Mutations in a nanobody designed against Pseudomonas Immunity protein 42

The target was Immunity protein 42 from Pseudomonas, or possibly one domain of it: MIFGDPHNFAILIQCFPEWGDSTSKNGIFHFCIDGFFLPEEIKTSTLWVDVYSLLDNSNPLYVFQDDKDIFEKDAKSAFIHMLGMISPELIGEDESEEFEQSYRFQASTENINDSGYAVFAVSDNDLVRVLGARHSKLQQDGGGGCHWERVVSFDVKEAYIEKDKIIGVLAGVRNYYSSI

The starting binder was a nanobody (VHH): EVQLLESGGGLVQPGGSLRLSCAASGRTSSLGAMGWFRQAPGKGREFVATIRLDNDNTYYGDSVKGRFTISRDNSKNTAYLQMNSLRAEDTAVYYCAAALKGTRFIFGDHYYAYWGQGTQVTVSS

In silico complex, binder last:
């Protein structure tokens, strides 16, 4: 099921009963921003983790977070700023002693965050700006292991959506999860 | 450094109840959340419940919601898991876990810095 406008902003949530059992609901969960899916890859998700991460008071799509200065930055600068609020290392910087970590604008679900993607939301008046990109890729070591490498140049996707339409998208996701 | 000590596990019949306790000691002022994971034989660790220490907001895994209640005692640095309506599939080793202040995500075990040794809960018909 896709809730919202996939050319602008939507959420894809789909349960596949064969991927779980009678007590687990597994499937796929993606943001759709400017016609792109985030994550790009199909990965099995435990859907309650995504739904409970999304429909939480700390999520800026659920409880809007206003900041006109961030809202008005160009897309790459806004993404870098908000990613740096979570971790300076993800933007290639050293962490200072004065650094205070903040997830204020992080719209990602826990599963999407664990996939090496970040999605942010920031609001001004009636509009919400959603930005998303891959920030890290899982790479294979020469010895058969894996490690995370940060992305040097972010490919930021963005959308502007009215607050009322986001409320409708989240209501659609809630109702879908309750029916499955 | 923080140490976590679980207690209250045991054998119970289906439909019965148990109460687990987890006492935190050491630098407990660094903690932002306390919770429980469980691991059945041959399976990975599963999120059970967590309470945020700054606001007492509670979170439950989908399989235990409505049957389990997490709480804490502010004066004792202790978290409790009240487990009601127990089922055979609740049989597992239950681990207390604690996350540092500022931790955003709480459902994955990799977000938790400190772990207890575990206590066995067995639900036997």
């Amino acid at each position: 099921m896709i809730f919202g406008d996939p050319h602008n902003f939507a959420i894809l949530i789909q349960c596949f009963p064969e991927w779980g059992d009678s007590t687990s609901k597994n499937g796929i969960f993606h943001f759709c921003i400017d016609g792109f899916f985030l994550p790009e890859e199909i990965k099995t998700s435990t859907l309650w983790v995504d739904v409970y991460s999304l429909l939480d008071n700390s999520n800026p799509l659920y409880v809007f977070q206003d900041d006109k200065d961030i809202f008005e930055k160009d897309a790459k600068s806004a993404f870098i700023h908000m990613l740096g609020m979570i971790s300076p290392e993800l933007i290639g910087e050293d962490e200072s002693e004065e650094f205070e970590q903040s997830y204020r604008f992080q719209a990602s679900t826990e599963n999407i965050n664990d996939s090496g993607y970040a999605v942010f939301a920031v609001s001004d008046n009636d509009l919400v700006r959603v930005l998303g990109a891959r920030h890290s890729k899982l790479q294979q070591d020469g010895g058969g292991g894996c490690h995370w490498e940060r992305v040097v140049s972010f490919d930021v996707k963005e959308a502007y959506i009215e607050k009322d339409k986001i409320i409708g998208v989240l209501a659609g996701v809630r109702n879908y999860y309750s029916s499955i | 450094e923080v140490q976590l000590l679980e207690s209250g596990g045991g054998l119970v019949q289906p439909g019965g109840s148990l109460r687990l306790s987890c006492a935190a000691s050491g630098r407990t002022s660094s903690l932002g959340a306390m919770g429980w994971f469980r691991q059945a034989p041959g399976k990975g660790r599963e999120f059970v419940a967590t309470i945020r220490l700054d606001n007492d907001n509670t979170y439950y895994g989908d399989s235990v919601k409505g049957r389990f209640t997490i709480s804490r005692d502010n004066s004792k640095n202790t978290a409790y898991l009240q487990m009601n309506s127990l089922r055979a599939e609740d049989t597992a080793v239950y681990y207390c876990a604690a996350a540092l202040k500022g931790t955003r995500f709480i459902f994955g075990d990799h977000y938790y810095a400190y772990w207890g040794q575990g206590t066995q809960v067995t639900v036997s018909s």

The site comprised helical target residues, including W48, V49, Y52, E110, N113, D114 and Y177, and loop residues, including D56, S58, Y103, Q106 and T109. The nanobody met it mainly through CDR3, with further contacts from Y59 in CDR2 and from F47 and D62 in the framework. Residues were numbered sequentially along each chain, without an antibody numbering scheme. Every structure and every effect on binding was computed rather than measured. Each candidate was made from, and compared with, the best design so far, termed the baseline.

The first candidate carried T103→V in CDR3 and ranked about level with the starting design, which remained the baseline. Neither threonine nor valine made a lasting contact with the target, so exchanging a hydroxyl for a methyl group apparently had little to disturb.

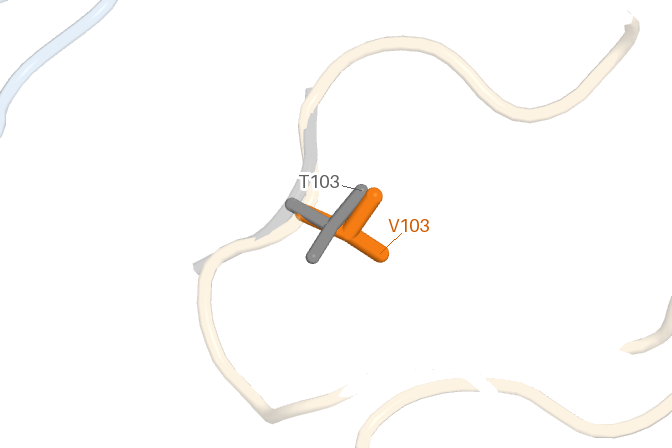
The binder's T103→V mutation, with the old side chain gray and the new one orange; target residues, blue in close-ups, were too distant to be drawn here. The close-ups each come from a single predicted structure, whose polar contacts are dashed; the description keeps to bonds found in a majority of the models.

With R104→T in CDR3, predicted affinity decreased. The arginine had packed against target S58 and Y103 and hydrogen-bonded to S58 and the backbone of Q106. Threonine, probably too short to span these loop residues, kept only the contact with Y103. The binder's F105 also lost its contact with target T109, and its G108 and Y111 lost theirs with target E110.

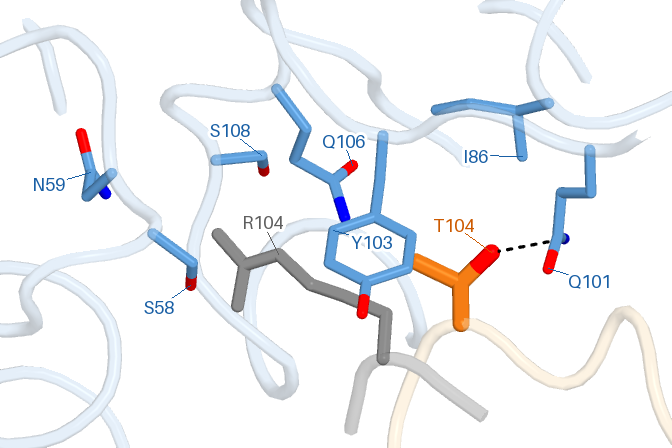
R104→T, shown with target residues including S58, Y103 and Q106.

The neighbouring mutation F105→L produced a large predicted loss. The phenylalanine had lain against target Q106, T109, E110 and N113, a polar surface that a broad, flat ring may cover better than a branched side chain. The leucine candidate could not be placed reliably on the target, so its contacts were unknown.

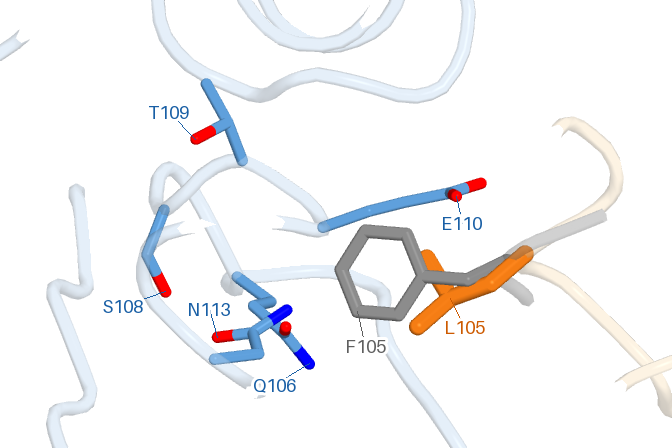
F105→L beside target Q106, S108, T109, E110 and N113.

The candidate with G108→L in CDR3 ranked worse. Leucine preserved the backbone hydrogen bond to target E110 and added packing against that residue, while binder R104 gained packing against target Q106. Binder Y111, however, no longer rested on E110. The added bulk may have displaced a useful contact, or the loop may have needed the conformational freedom of glycine.

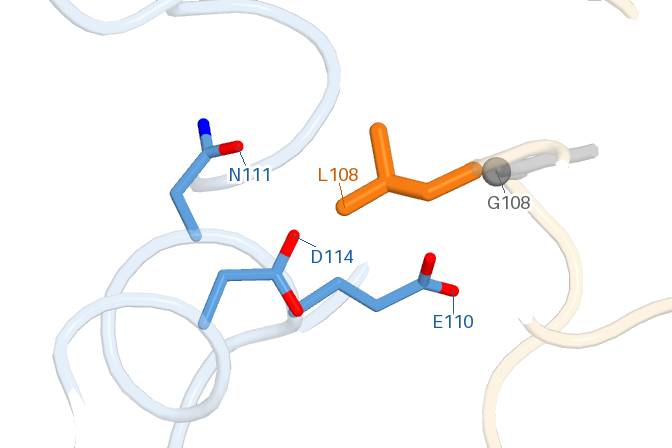
G108→L with target E110, N111 and D114.

In CDR2, Y59→R decreased predicted affinity. The tyrosine's hydrogen bond to target D56 became a salt bridge. Pairing opposite charges carries the costs of shedding water and ordering a flexible side chain, and the more rigid tyrosine plausibly reached the aspartate at a lower price.

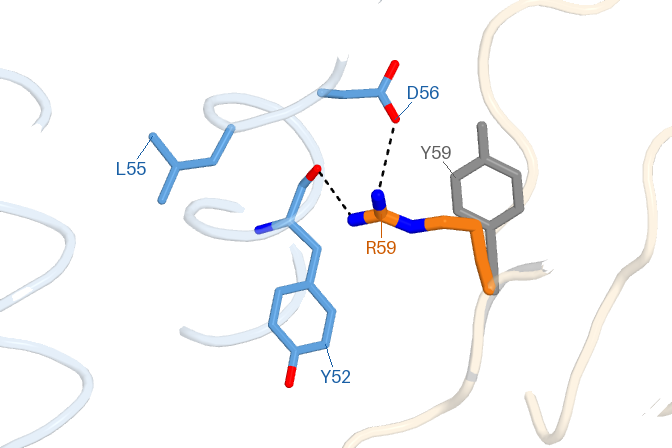
Y59→R near target Y52, L55 and D56.

The CDR3 mutation I106→V ranked better and was carried forward in a new baseline. Both residues hydrogen-bonded to target E110 through the backbone, so the differences lay elsewhere: framework K65 now packed against target Y52, and the backbone of binder G102 bonded to target Y103. Trimming one carbon may have let the nanobody settle more favorably across the site.

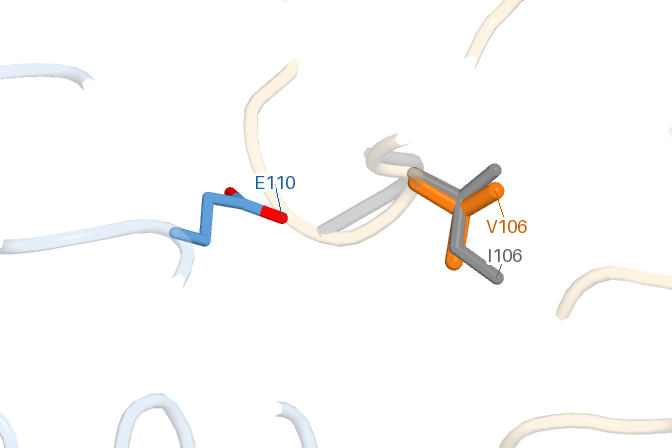
I106→V next to target E110.

Predicted affinity was essentially unchanged by D109→E in CDR3, and the mutation was not kept. It lengthened the side chain while preserving the charge, and neither acid engaged the target consistently.

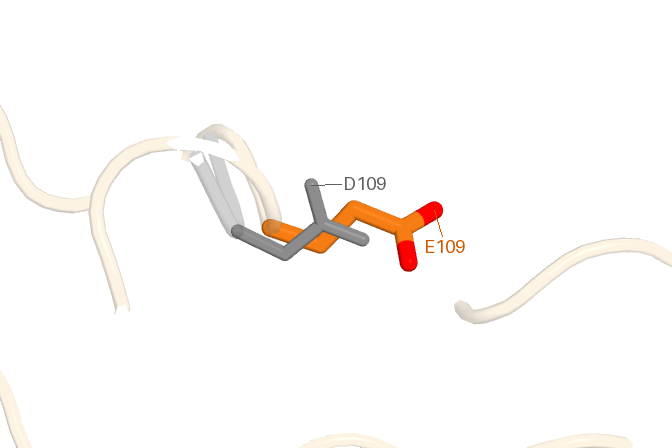
D109→E, with no target residue near enough to be drawn.

Y59→R was then tried on the baseline containing V106 and gave a predicted loss. Here the tyrosine had both hydrogen-bonded to and packed against target D56. Arginine replaced these contacts with a salt bridge, and binder K65 lost its packing against target Y52. In both backgrounds, therefore, a complementary charge seemed a poor substitute for the phenol ring.

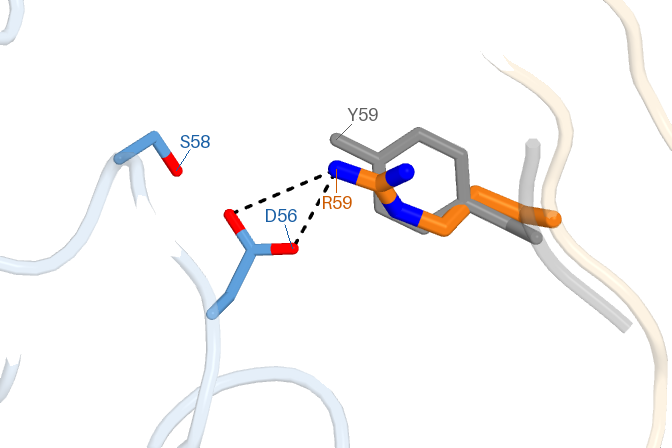
Y59→R with target D56 and S58.

With L100→R in CDR3, predicted affinity increased, and this candidate became the baseline. The mutation replaced a hydrophobic side chain with a positively charged one, but neither was in steady contact with the target. The contacts did not explain the gain.

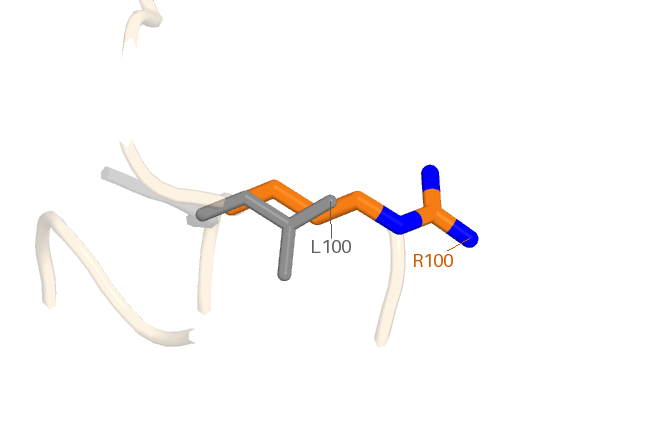
L100→R, drawn without target residues because none lay close enough.

On this baseline, R104→T ranked far worse. Threonine still packed against target Y103 but gave up the arginine's hydrogen bonds to target S58 and the Q106 backbone. The bond between binder H110 and target D114 also disappeared, suggesting that the arginine helped to position more distant parts of CDR3.

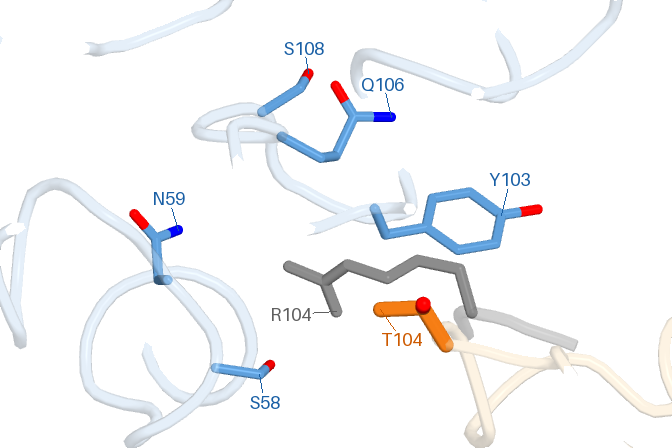
R104→T among target S58, N59, Y103, Q106 and S108.

A large predicted loss followed Y59→T in CDR2. Threonine carries a hydroxyl, as tyrosine does, but presumably held it too near the backbone to reach target D56. The hydrogen bond vanished, leaving the position without a stable contact, and added packing of binder D62 against target Y177 did not compensate.

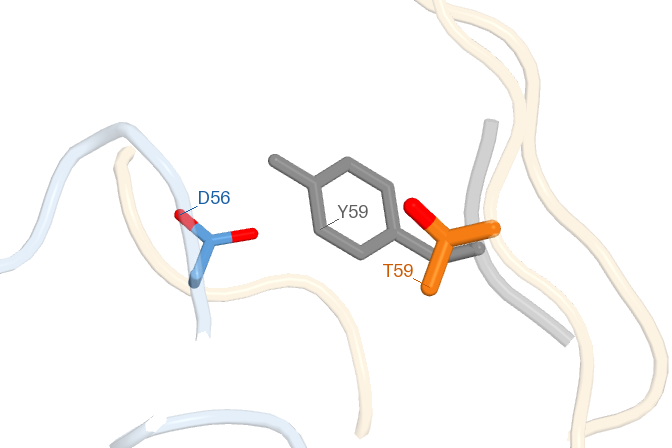
Y59→T and target D56.

A candidate combining V106→P and G108→R in CDR3 ranked far worse. Proline, which has no amide hydrogen to donate, lost the backbone bond to target E110. Arginine traded the glycine's bond to E110 for a hydrogen bond to target N111 and a salt bridge with D114. Binder F105 shifted from target Q106, T109 and N113 to S53 and D56, and binder K65 gained a hydrogen bond to target Y52. The loop appeared to have been reseated, although neither mutation alone could be blamed.

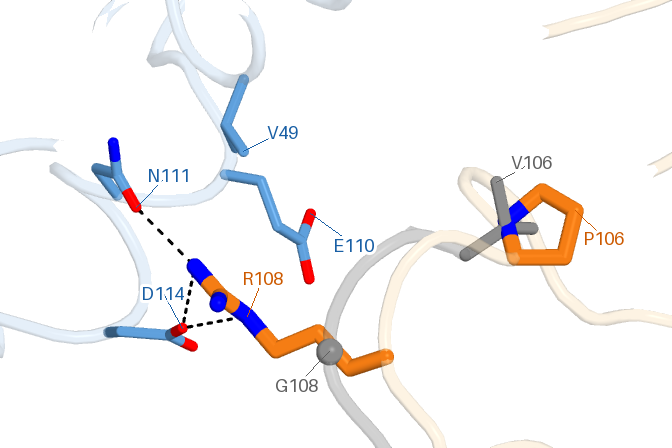
V106→P and G108→R with target V49, E110, N111 and D114.

Predicted affinity decreased sharply when T103→M was paired with F107→I in CDR3. Methionine lost the threonine's marginal contact with target Y103. Isoleucine kept the phenylalanine's contacts with target W48, V49 and E110 but did not reach Y52, which also lost its hydrogen bond to binder D62. New contacts from binder Y59 to target Y52, and from binder R104 to target S53 and S58, did not offset this. Removing a ring from an aromatic patch was a plausible cause, but the two mutations were not separated.

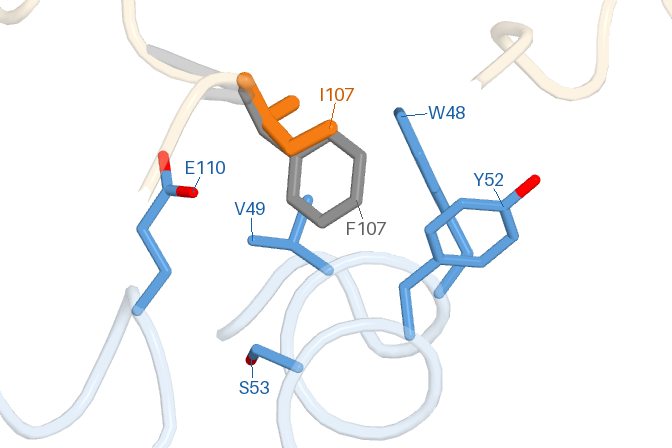
F107→I against target W48, V49, Y52, S53 and E110.

H110→T in CDR3 brought a predicted loss. The histidine had hydrogen-bonded to target D114, whereas threonine found no lasting partner, probably for lack of reach. Binder R104 also lost its bond to target S58, a further hint that these two CDR3 positions supported each other.

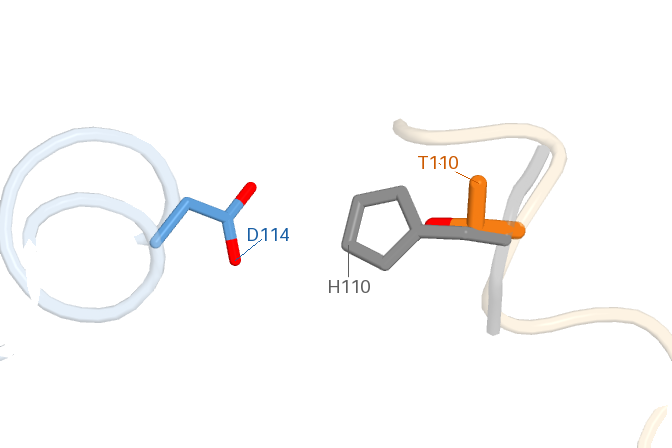
H110→T beside target D114.

Together, T58→P in CDR2 and T103→V in CDR3 gave a predicted gain, and both entered the baseline. Binder position 58 had no steady target contact before or after, position 103 only grazed target Y103 in either form, and binder Y111 lost a hydrogen bond to target N113. The contacts thus offered no explanation. Proline may have stiffened the backbone beside binder Y59, but it was never tested alone, and T103→V had been tested alone only on an earlier baseline.

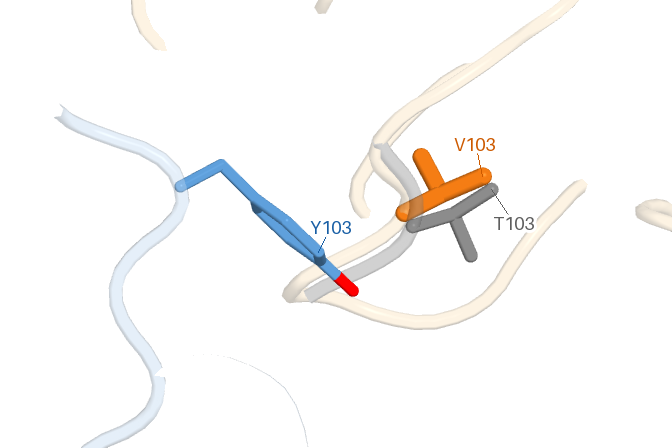
The binder's T103→V near the target's Y103.

The R104→V candidate ranked worse. Valine retained packing against target Y103, but its nonpolar side chain could not replace the arginine's hydrogen bonds to target S58 and Q106. The bonds from binder G102 to target Y103 and from binder H110 to target D114 were lost too. As with threonine, a short branched residue seemed to perform only part of the arginine's role.

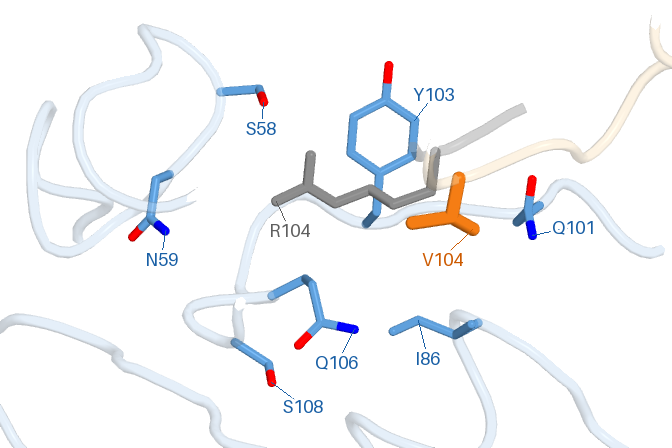
R104→V, shown with target residues including S58, Y103 and Q106.

Combining F107→L with G108→E in CDR3 led to a large predicted loss. Leucine touched the same target residues as phenylalanine and kept the backbone bond to target E110. Glutamate lost the glycine's bond to E110 and placed a negative charge close to that acid, while binder K65 came away from target Y52. Charge repulsion was a likely contributor, although a poorer fit of leucine could not be excluded.

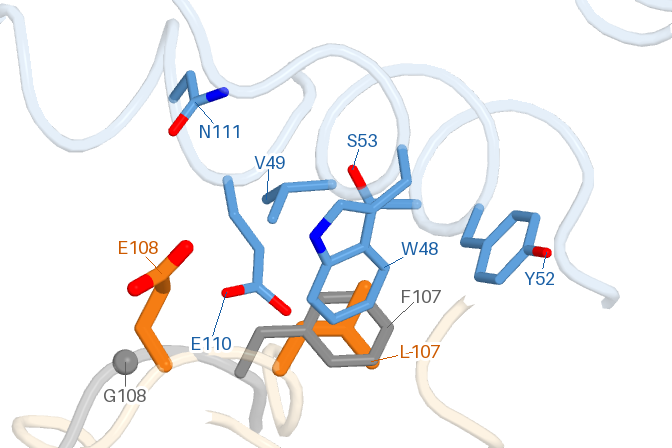
F107→L and G108→E with target residues including W48, V49, Y52 and E110.

The best design overall carried T58→P, L100→R, T103→V and I106→V. It ranked far better than the starting nanobody, and its interface was predicted with confidence.

Its sequence was: EVQLLESGGGLVQPGGSLRLSCAASGRTSSLGAMGWFRQAPGKGREFVATIRLDNDNPYYGDSVKGRFTISRDNSKNTAYLQMNSLRAEDTAVYYCAAARKGVRFVFGDHYYAYWGQGTQVTVSS

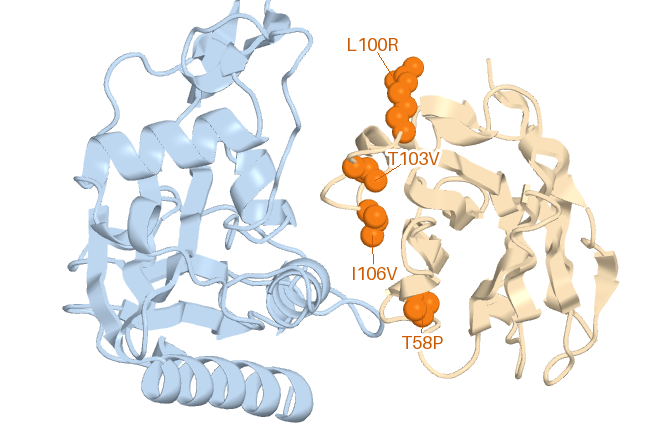
The whole final complex, with the target pale blue, the binder pale orange and the side chains that differ from the start as orange spheres.

Taken together, the predictions favored a binder whose CDR3 backbone hydrogen-bonded to target E110 from positions 106 to 108, with valine at 106 and glycine at 108. They favored phenylalanine at binder position 105, against target Q106, T109, E110 and N113, and probably also at 107, against target W48, V49 and Y52. The surrounding polar residues were best served by side chains with enough reach to hydrogen-bond: binder R104 for target S58 and Q106, binder H110 for target D114, and binder Y59 for target D56. The binder's F47, D62, K65, G102 and Y111 completed the interface, but no alternatives to them were tested.

The predictions disfavored shortening binder residues 59, 104, 105 or 110, adding bulk at 108, and substituting arginine at 59 despite its salt bridge. Proline at 106, aliphatic residues at 107 and either charge at 108 also appeared best avoided, although that evidence came only from paired mutations. The predicted gains came from mutations at positions whose side chains made little or no contact with the target, while the side chains carrying the interface were left in place.